# Side-chain swaps in a minibinder against a bacterial LUD domain

The target was a bacterial LUD domain-containing protein, possibly just one domain of it. Its binding site took in the strand from lysine through threonine in the middle of the sequence's latter half, a neighbouring helix and the surrounding loops. All structures and binding effects here were inferred by computation, not observed.

Target sequence: MANQHLEQFIEVAKRVGAEVLQLEDLEAAAKYISSVASGTTLVPETPLAVKHNLRSLLAAEDVEVFSGNFREAGHVPAGGVTFCNFCMADSGTVVLESTDESIRLATTLPETHFVIVDPEKILEDNLAAVTPMTQMHTGSDPKFVAYITGPSRTADIERVLTIGCHGPRELHILLVNNVSSDLMEN

Starting binder, 66 residues: DLEDANRMILEVYSKRIGEDEVKLSIRVRLFDEDNELIGEERLVIKVPDEDVHSAIFKIMKEAMKR

Predicted complex (target, then binder):
Amino acid sequence: MANQHLEQFIEVAKRVGAEVLQLEDLEAAAKYISSVASGTTLVPETPLAVKHNLRSLLAAEDVEVFSGNFREAGHVPAGGVTFCNFCMADSGTVVLESTDESIRLATTLPETHFVIVDPEKILEDNLAAVTPMTQMHTGSDPKFVAYITGPSRTADIERVLTIGCHGPRELHILLVNNVSSDLMEN
Amino acid sequence: DLEDANRMILEVYSKRIGEDEVKLSIRVRLFDEDNELIGEERLVIKVPDEDVHSAIFKIMKEAMKR
């Protein structure tokens, strides 16, 4: 159980500008997303999204799940919903394999990126990430991997917070237990 | 400027080029609060498999400082 890493991750991620919520299950996550995303929402069909029927859960909560080619959404989407491979608590970083273009579009185009994170996937720091990062980048197939963090000035937090590391483009981290413990799956 | 950035996305494209060597094509993108791209840097490096983590982290730390 990563309770110590979980508390650190929440603290650091909030400090660098993410909204962080602990939610009971994926149904609660879908209700939250529905309450925030007023419009087109991109939901890539990743292995975890298929396994947990994420699109169906979101549609049941009246989220406007986009069913077409993400390049052809036609306007700025309200939301993008992904899982992640793992996180690093000391920097509040979310790591997400994005070889499928739909994932890359869902993380960059919308006004709000919602990331569903199983606390079992929260690693302490960059040293803990050596093995999974190496595994992600040294296989036989080409890969894209996104490393997502908010405004990055934690070392100068007092001055940076005063001056303008605020007003982030919204990243909402939704902590949900029992989603996956496999760092290579999203 | 990094002080105006609302989000940083570091995207790493990795491709094997030898038995123990990969090419990393790295794009750092900075976005403001209106989701407009305000900074972009690109670099390409070739590293042994064992150096992949340290190379990415060095770039990540450099981007976070600026």

The binder's first strand paired with target residues Lys143 to Thr149, and its helix rested beside them. Every swap was made in the binder and judged against the current lead, initially the starting design. Residues numbered above 66 belong to the target, and the rest to the binder unless stated otherwise.

## Step 1: Leu10, Arg29, Ile56

Valine went in place of Leu10, proline in place of Arg29 and glutamate in place of Ile56. Leu10 had paired with and packed against Tyr147, Arg29 had grazed Thr108, and Ile56 had nestled against Met133, His137 and Tyr147.

Predicted affinity fell sharply, and no reliable bound arrangement emerged. A charge in a hydrophobic patch or a proline within a strand could each explain that.

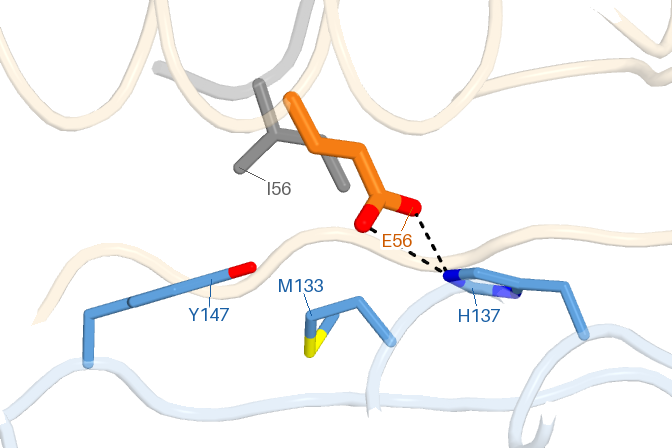
Glutamate in place of Ile56 near Met133, His137 and Tyr147, with the old side chain gray, the new one orange and target residues blue. Here and below, any dashes link polar atoms that lie close in one sampled model; the text goes by what most predictions agree on, which may be fewer bonds.

## Step 2: Glu3, Met64, Lys65

This step put lysine in place of Glu3, arginine in place of Met64 and asparagine in place of Lys65. Only Met64 had reached the target, brushing Ser152.

The design ranked higher and became the current lead. Arg64 merely skimmed Thr149 and the other two made no lasting contact, leaving the gain unexplained.

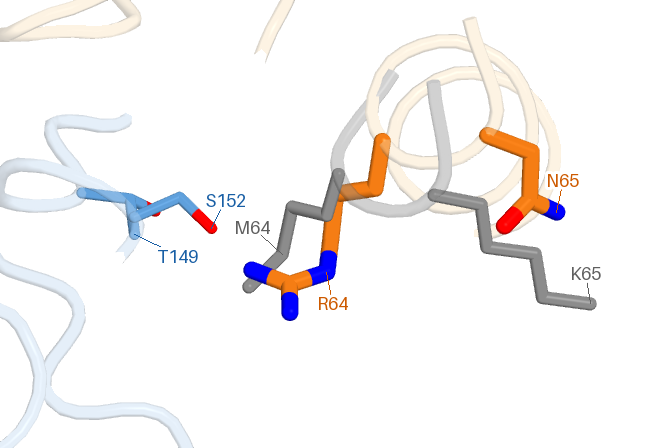
Arginine in place of Met64 and asparagine in place of Lys65, with Thr149 and Ser152.

## Step 3: Asn35

Glycine went in place of Asn35, a loop residue in faint contact with Pro110 and Glu170.

The predicted effect was positive, and the swap was kept. Gly35 formed a backbone hydrogen bond with Gly167, Arg7 gained one to the Arg169 backbone, and Arg64 settled against Thr149. Glycine's flexibility and small size probably let the two loops meet.

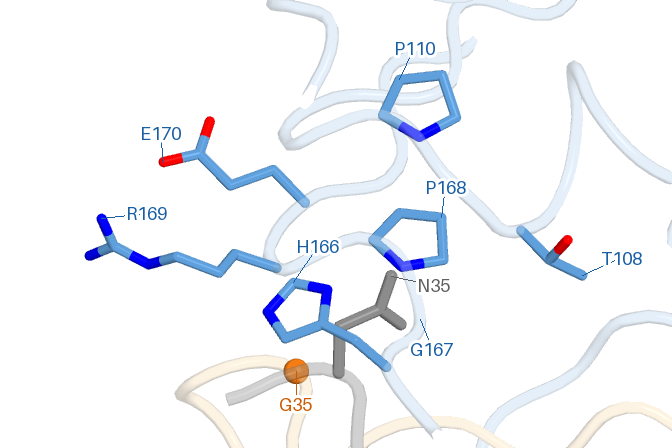
Glycine in place of Asn35, beside Gly167, Pro168 and Arg169.

## Step 4: Asn6, Gly35, Arg66

The swaps were threonine in place of Asn6, glutamine in place of Gly35 and leucine in place of Arg66. Asn6 had grazed Gly150, Pro151 and the target's Val16. Gly35 and Arg66 had made backbone bonds with Gly167 and Thr154, respectively.

This variant ranked lower and was dropped. Thr6 changed little, Gln35 lay against Pro168 and bonded to the Arg169 backbone, and Leu66 only brushed Arg153. Either lost backbone bond may have mattered.

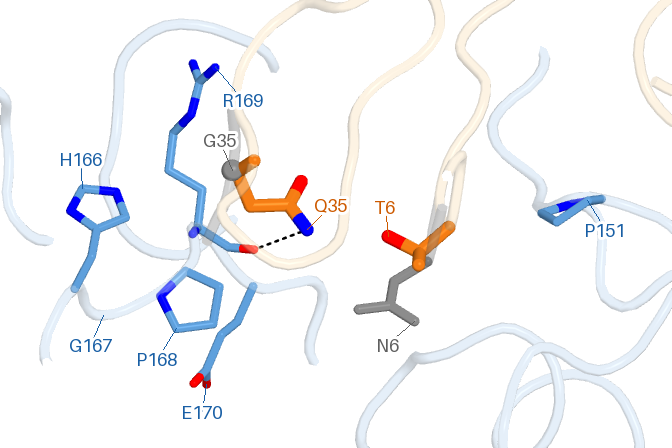
Glutamine in place of Gly35 and threonine in place of Asn6, with Pro151, Gly167 and Arg169.

## Step 5: Asn6, Arg7, Met60

Serine went in place of the lightly engaged Asn6, lysine in place of Arg7 and alanine in place of Met60. Arg7 had rested on Ile148, Glu170 and Leu171 and bonded to the Pro168 and Arg169 backbones. Met60 had covered Tyr147.

Predicted affinity fell steeply, so the lead stood. Ser6 resembled Asn6, Lys7 merely packed against Ile148 and Pro168, and Ala60 lost Tyr147. Thinner packing at two sites was a plausible cause.

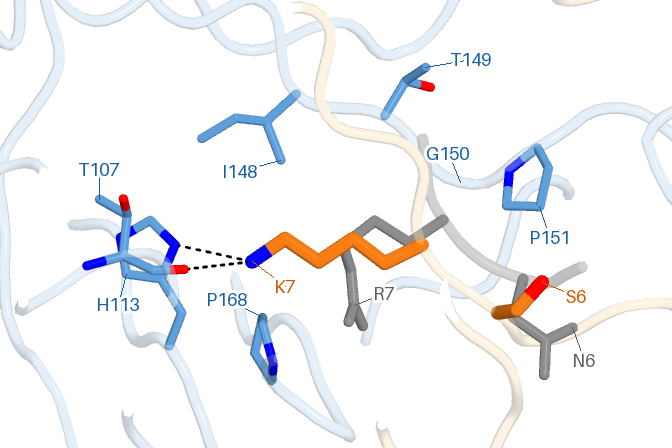
Lysine in place of Arg7 and serine in place of Asn6, near Ile148, Pro151 and Pro168.

## Step 6: Asn6, Met8, Arg16

Next came tyrosine in place of Asn6, serine in place of Met8 and glutamate in place of Arg16. Asn6 had made only glancing contacts, Met8 had paired with and leaned on Thr149, and Arg16 had bonded to the Thr138 and Gly139 backbones.

The predicted effect was strongly negative, and nothing was kept. Tyr6 stayed peripheral, Ser8 traded packing for another hydrogen bond to Thr149, and Glu16 only rested against Thr138. Glutamate cannot donate hydrogen bonds as arginine does, which may have contributed.

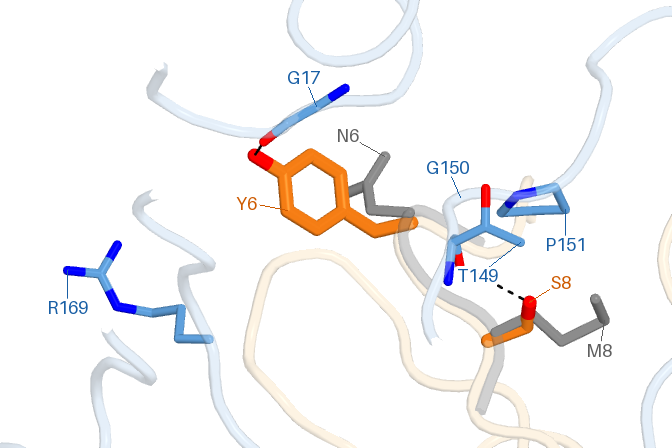
Serine in place of Met8 and tyrosine in place of Asn6, near Thr149, Gly150 and Pro151.

## Step 7: Met8, Leu30, Met60

Phenylalanine went in place of Met8, asparagine in place of Leu30 and isoleucine in place of Met60. The old residues had packed against Thr149, Ile157 and Tyr147, respectively.

The design ranked lower and was set aside. Phe8 also reached Gly150 and Pro151, and Ile60 retained Tyr147, but Asn30 left Ile157. That lost hydrophobic contact was the clearest suspect.

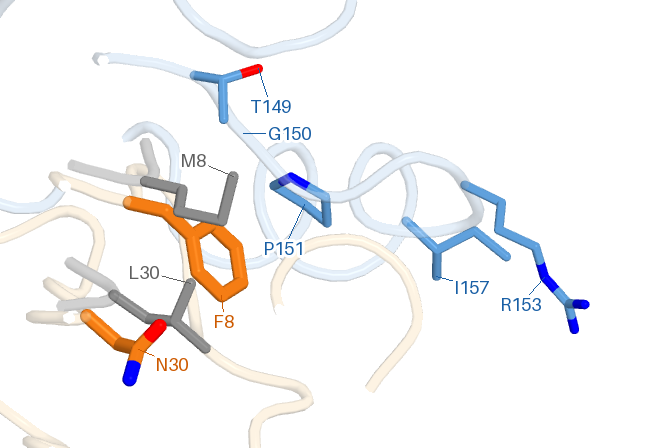
Phenylalanine in place of Met8 and asparagine in place of Leu30, with Thr149, Pro151 and Ile157.

## Step 8: Glu11, Glu33, Gly35

This step tried leucine in place of Glu11, lysine in place of Glu33 and glutamate in place of Gly35. Glu11 had lain against Phe144, Glu33 had skimmed Arg169, and Gly35 had bonded to Gly167.

Predicted affinity fell, leaving the lead unchanged. Leu11 added Ala146, Lys33 lost contact, and Glu35 leaned on Arg169 without the Gly167 bond. Arg7 also lost Arg169 and Glu170, suggesting a poorer fit along that target loop.

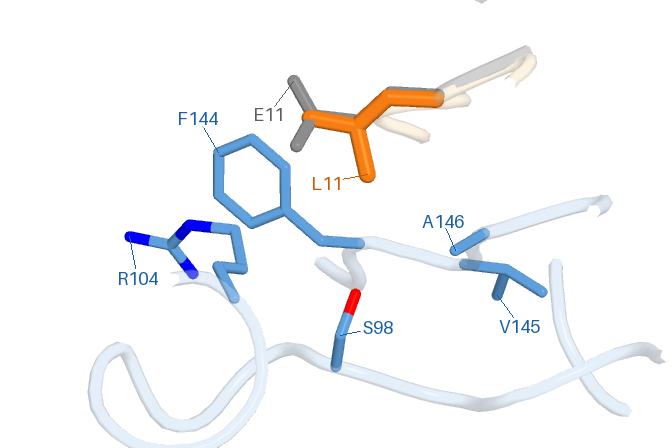
Leucine in place of Glu11, near Phe144, Val145 and Ala146.

## Step 9: Leu10

Methionine went in place of Leu10, which had met Tyr147 through both backbone and side chain.

Predicted affinity held about steady, and leucine stayed. Met10 preserved both contacts, so either hydrophobic chain apparently suited the aromatic ring.

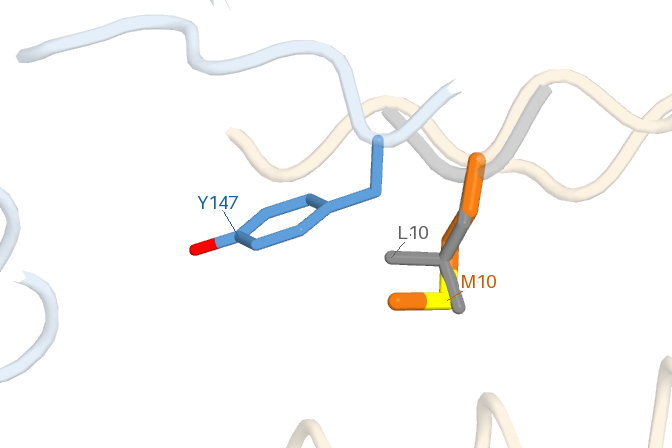
Methionine in place of Leu10, beside Tyr147.

## Step 10: Arg7, Tyr13, Asn65

The swaps were tyrosine in place of Arg7, isoleucine in place of Tyr13 and glutamate in place of Asn65. Arg7 had bridged Ile148 and the Pro168 to Leu171 stretch, Tyr13 had covered Pro142 and Phe144, and Asn65 had lacked a steady partner.

The predicted effect was negative, so none was retained. Tyr7 held only Pro168, Ile13 held only Phe144, and Glu65 brushed the loop around Thr154. Reduced packing at both ends of the strand may have been responsible.

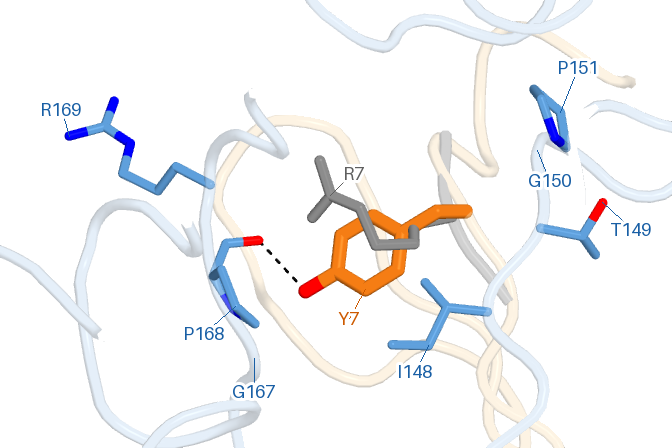
Tyrosine in place of Arg7, near Ile148, Pro168 and Arg169.

## Step 11: Arg16

Serine went in place of Arg16, whose side chain had bonded to the Thr138 and Gly139 backbones.

The variant ranked lower, and arginine stayed. Ser16 kept only the Gly139 bond. A long side chain with several hydrogen-bond donors probably served this loop better.

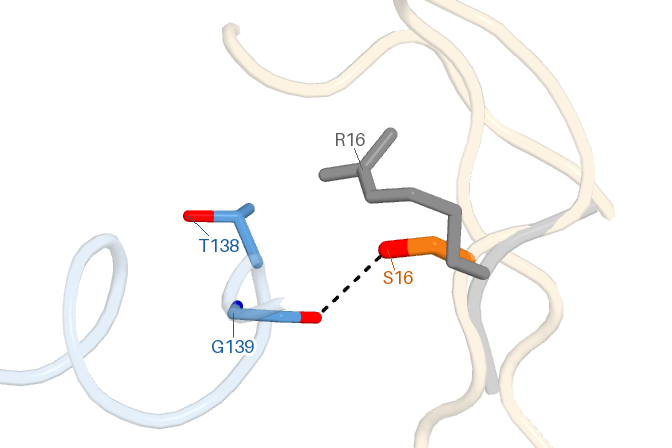
Serine in place of Arg16, with Thr138 and Gly139.

## Step 12: Ala63

Glutamine went in place of Ala63, a helix residue with no lasting target contact.

The ranking barely moved, and the swap was not adopted. Gln63 found no partner either, as expected away from the interface.

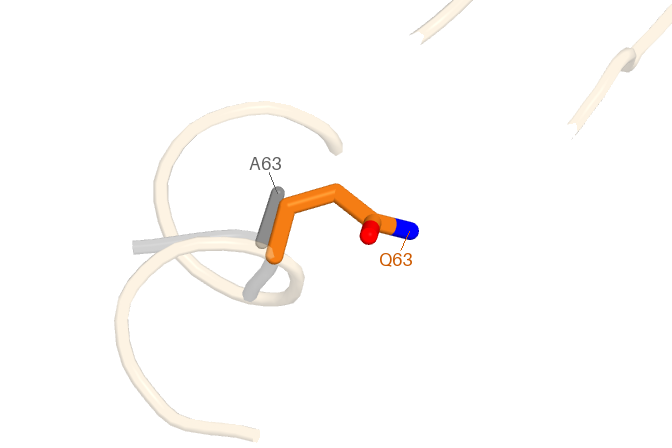
Glutamine in place of Ala63, with no target residue close enough to draw.

## Step 13: Val12, Gly35, Leu37

This step placed phenylalanine in place of Val12, tyrosine in place of Gly35 and phenylalanine in place of Leu37. Val12 had paired with Val145 and sat against His137 and Tyr147. Gly35 had bonded to Gly167, and Leu37 had touched Cys165.

Predicted affinity fell a long way, and the design was discarded. The binder shifted, Phe12 lost His137, and neither Tyr35 nor Phe37 held the target. The rings probably overcrowded closely fitted positions.

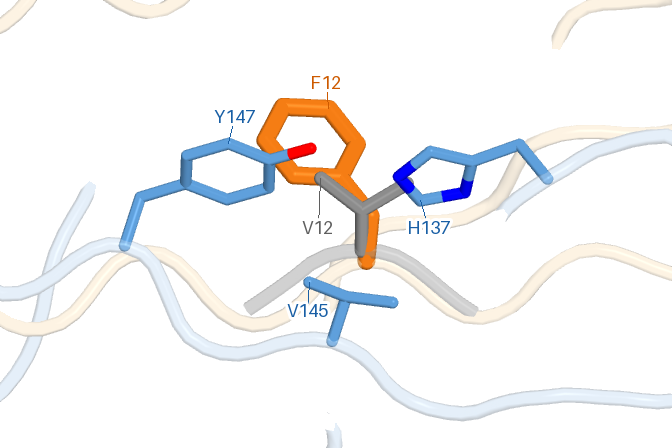
Phenylalanine in place of Val12, with His137, Val145 and Tyr147.

## Step 14: His53

Proline went in place of His53, which had hydrogen-bonded to Asn126 and packed against it, Val130 and Met133.

The predicted effect was neutral, and the lead stood. Pro53 rested on Val130, Met133 and Thr134, while Phe57 gained Met133. Nonpolar packing seemingly made up for the lost bonds.

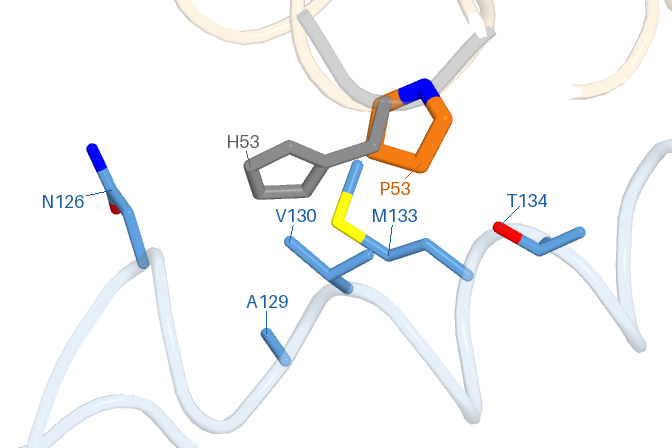
Proline in place of His53, near Asn126, Val130, Met133 and Thr134.

## Step 15: Arg7, Asp49, Met60

Lysine went in place of Arg7, serine in place of Asp49 and valine in place of Met60. Arg7 had engaged Ile148 and the Pro168 to Leu171 stretch, Asp49 had touched Thr138, and Met60 had covered Tyr147.

The design ranked far lower and was dropped. Ser49 kept Thr138, but Lys7 made only faint contacts and Val60 lost Tyr147. As in step 5, Lys7 came with a shorter residue 60, so their effects could not be separated.

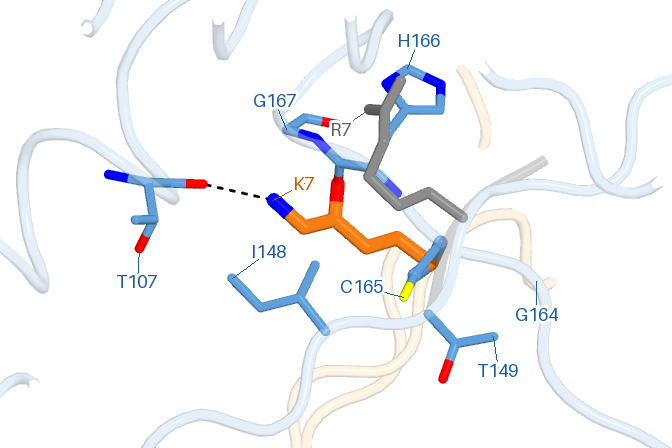
Lysine in place of Arg7, near Thr107, Ile148 and Thr149.

## Step 16: Met8

Isoleucine went in place of Met8, the strand partner and packing neighbour of Thr149.

Predicted affinity was essentially unchanged, so methionine remained. Ile8 kept Thr149 and reached Gly150 and Pro151, extra coverage that apparently earned little.

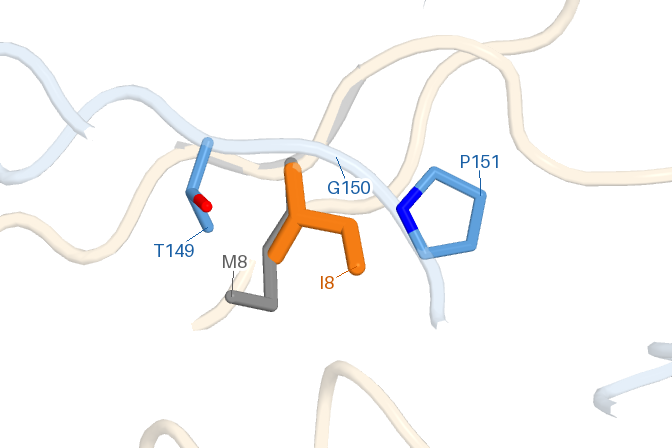
Isoleucine in place of Met8, with Thr149, Gly150 and Pro151.

## Step 17: Asp1, Arg7, His53

The swaps were serine in place of Asp1, leucine in place of Arg7 and proline in place of His53. Asp1 had lacked a steady contact. Arg7 had packed on Ile148, Glu170 and Leu171 and bonded to the Pro168 and Arg169 backbones, while His53 had engaged Asn126, Val130 and Met133.

Predicted affinity rose, and this became the current lead. Ser1 grazed Arg159, Pro53 packed as in step 14, and Leu7 sat against Ile148, Pro168 and Leu171. Nearby, Asn6 bonded to the Arg169 backbone and Ile9 gained Pro168. Pro53 alone had been neutral, so Leu7 filling a hydrophobic patch was a plausible, though unisolated, cause.

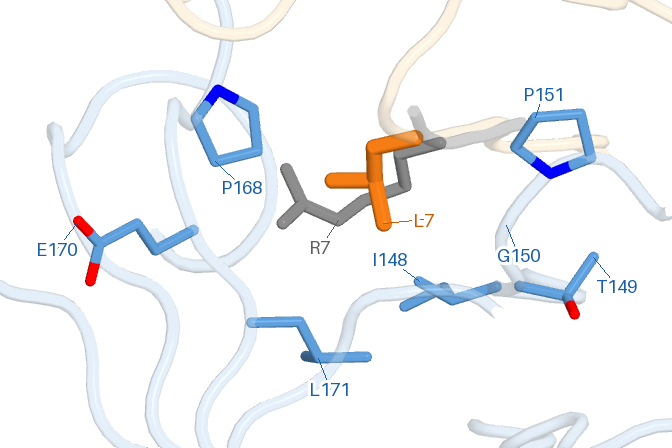
Leucine in place of Arg7, with Ile148, Pro168 and Leu171.

## The best design and what the target wants

The step 17 design was the overall best, ranking far above the start with a confidently predicted interface. It carried Ser1, Lys3, Leu7, Gly35, Pro53, Arg64 and Asn65.

Final sequence: SLKDANLMILEVYSKRIGEDEVKLSIRVRLFDEDGELIGEERLVIKVPDEDVPSAIFKIMKEARNR

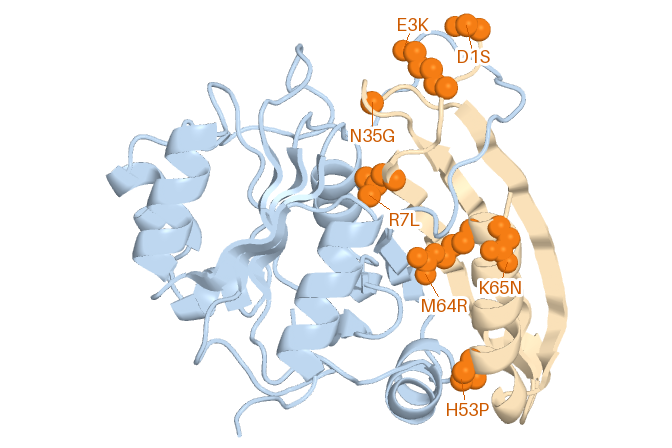
The final complex, with the target pale blue, the binder pale orange and side chains differing from the start as orange spheres.

The predictions favored a strand pairing through binder positions 8, 10, 12 and 14, with methionine or isoleucine at 8, leucine or methionine at 10 and compact valine at 12. Hydrophobic Ile56 and Met60 helped cover Tyr147, while position 53 accepted histidine or proline. At the edges, they favored Arg16 for backbone hydrogen bonding and Gly35 for meeting Gly167. With less certainty, they favored Leu7 against Ile148 and Leu171, Tyr13 over Pro142 and Phe144, and Leu30 against Ile157.

The clearest thing to avoid was trimming Arg16 to serine. Evidence from combined swaps also argued against a charge at 56, proline at 29, a short residue at 60, lysine or tyrosine at 7, rings at 12 and 37, and a side chain at 35.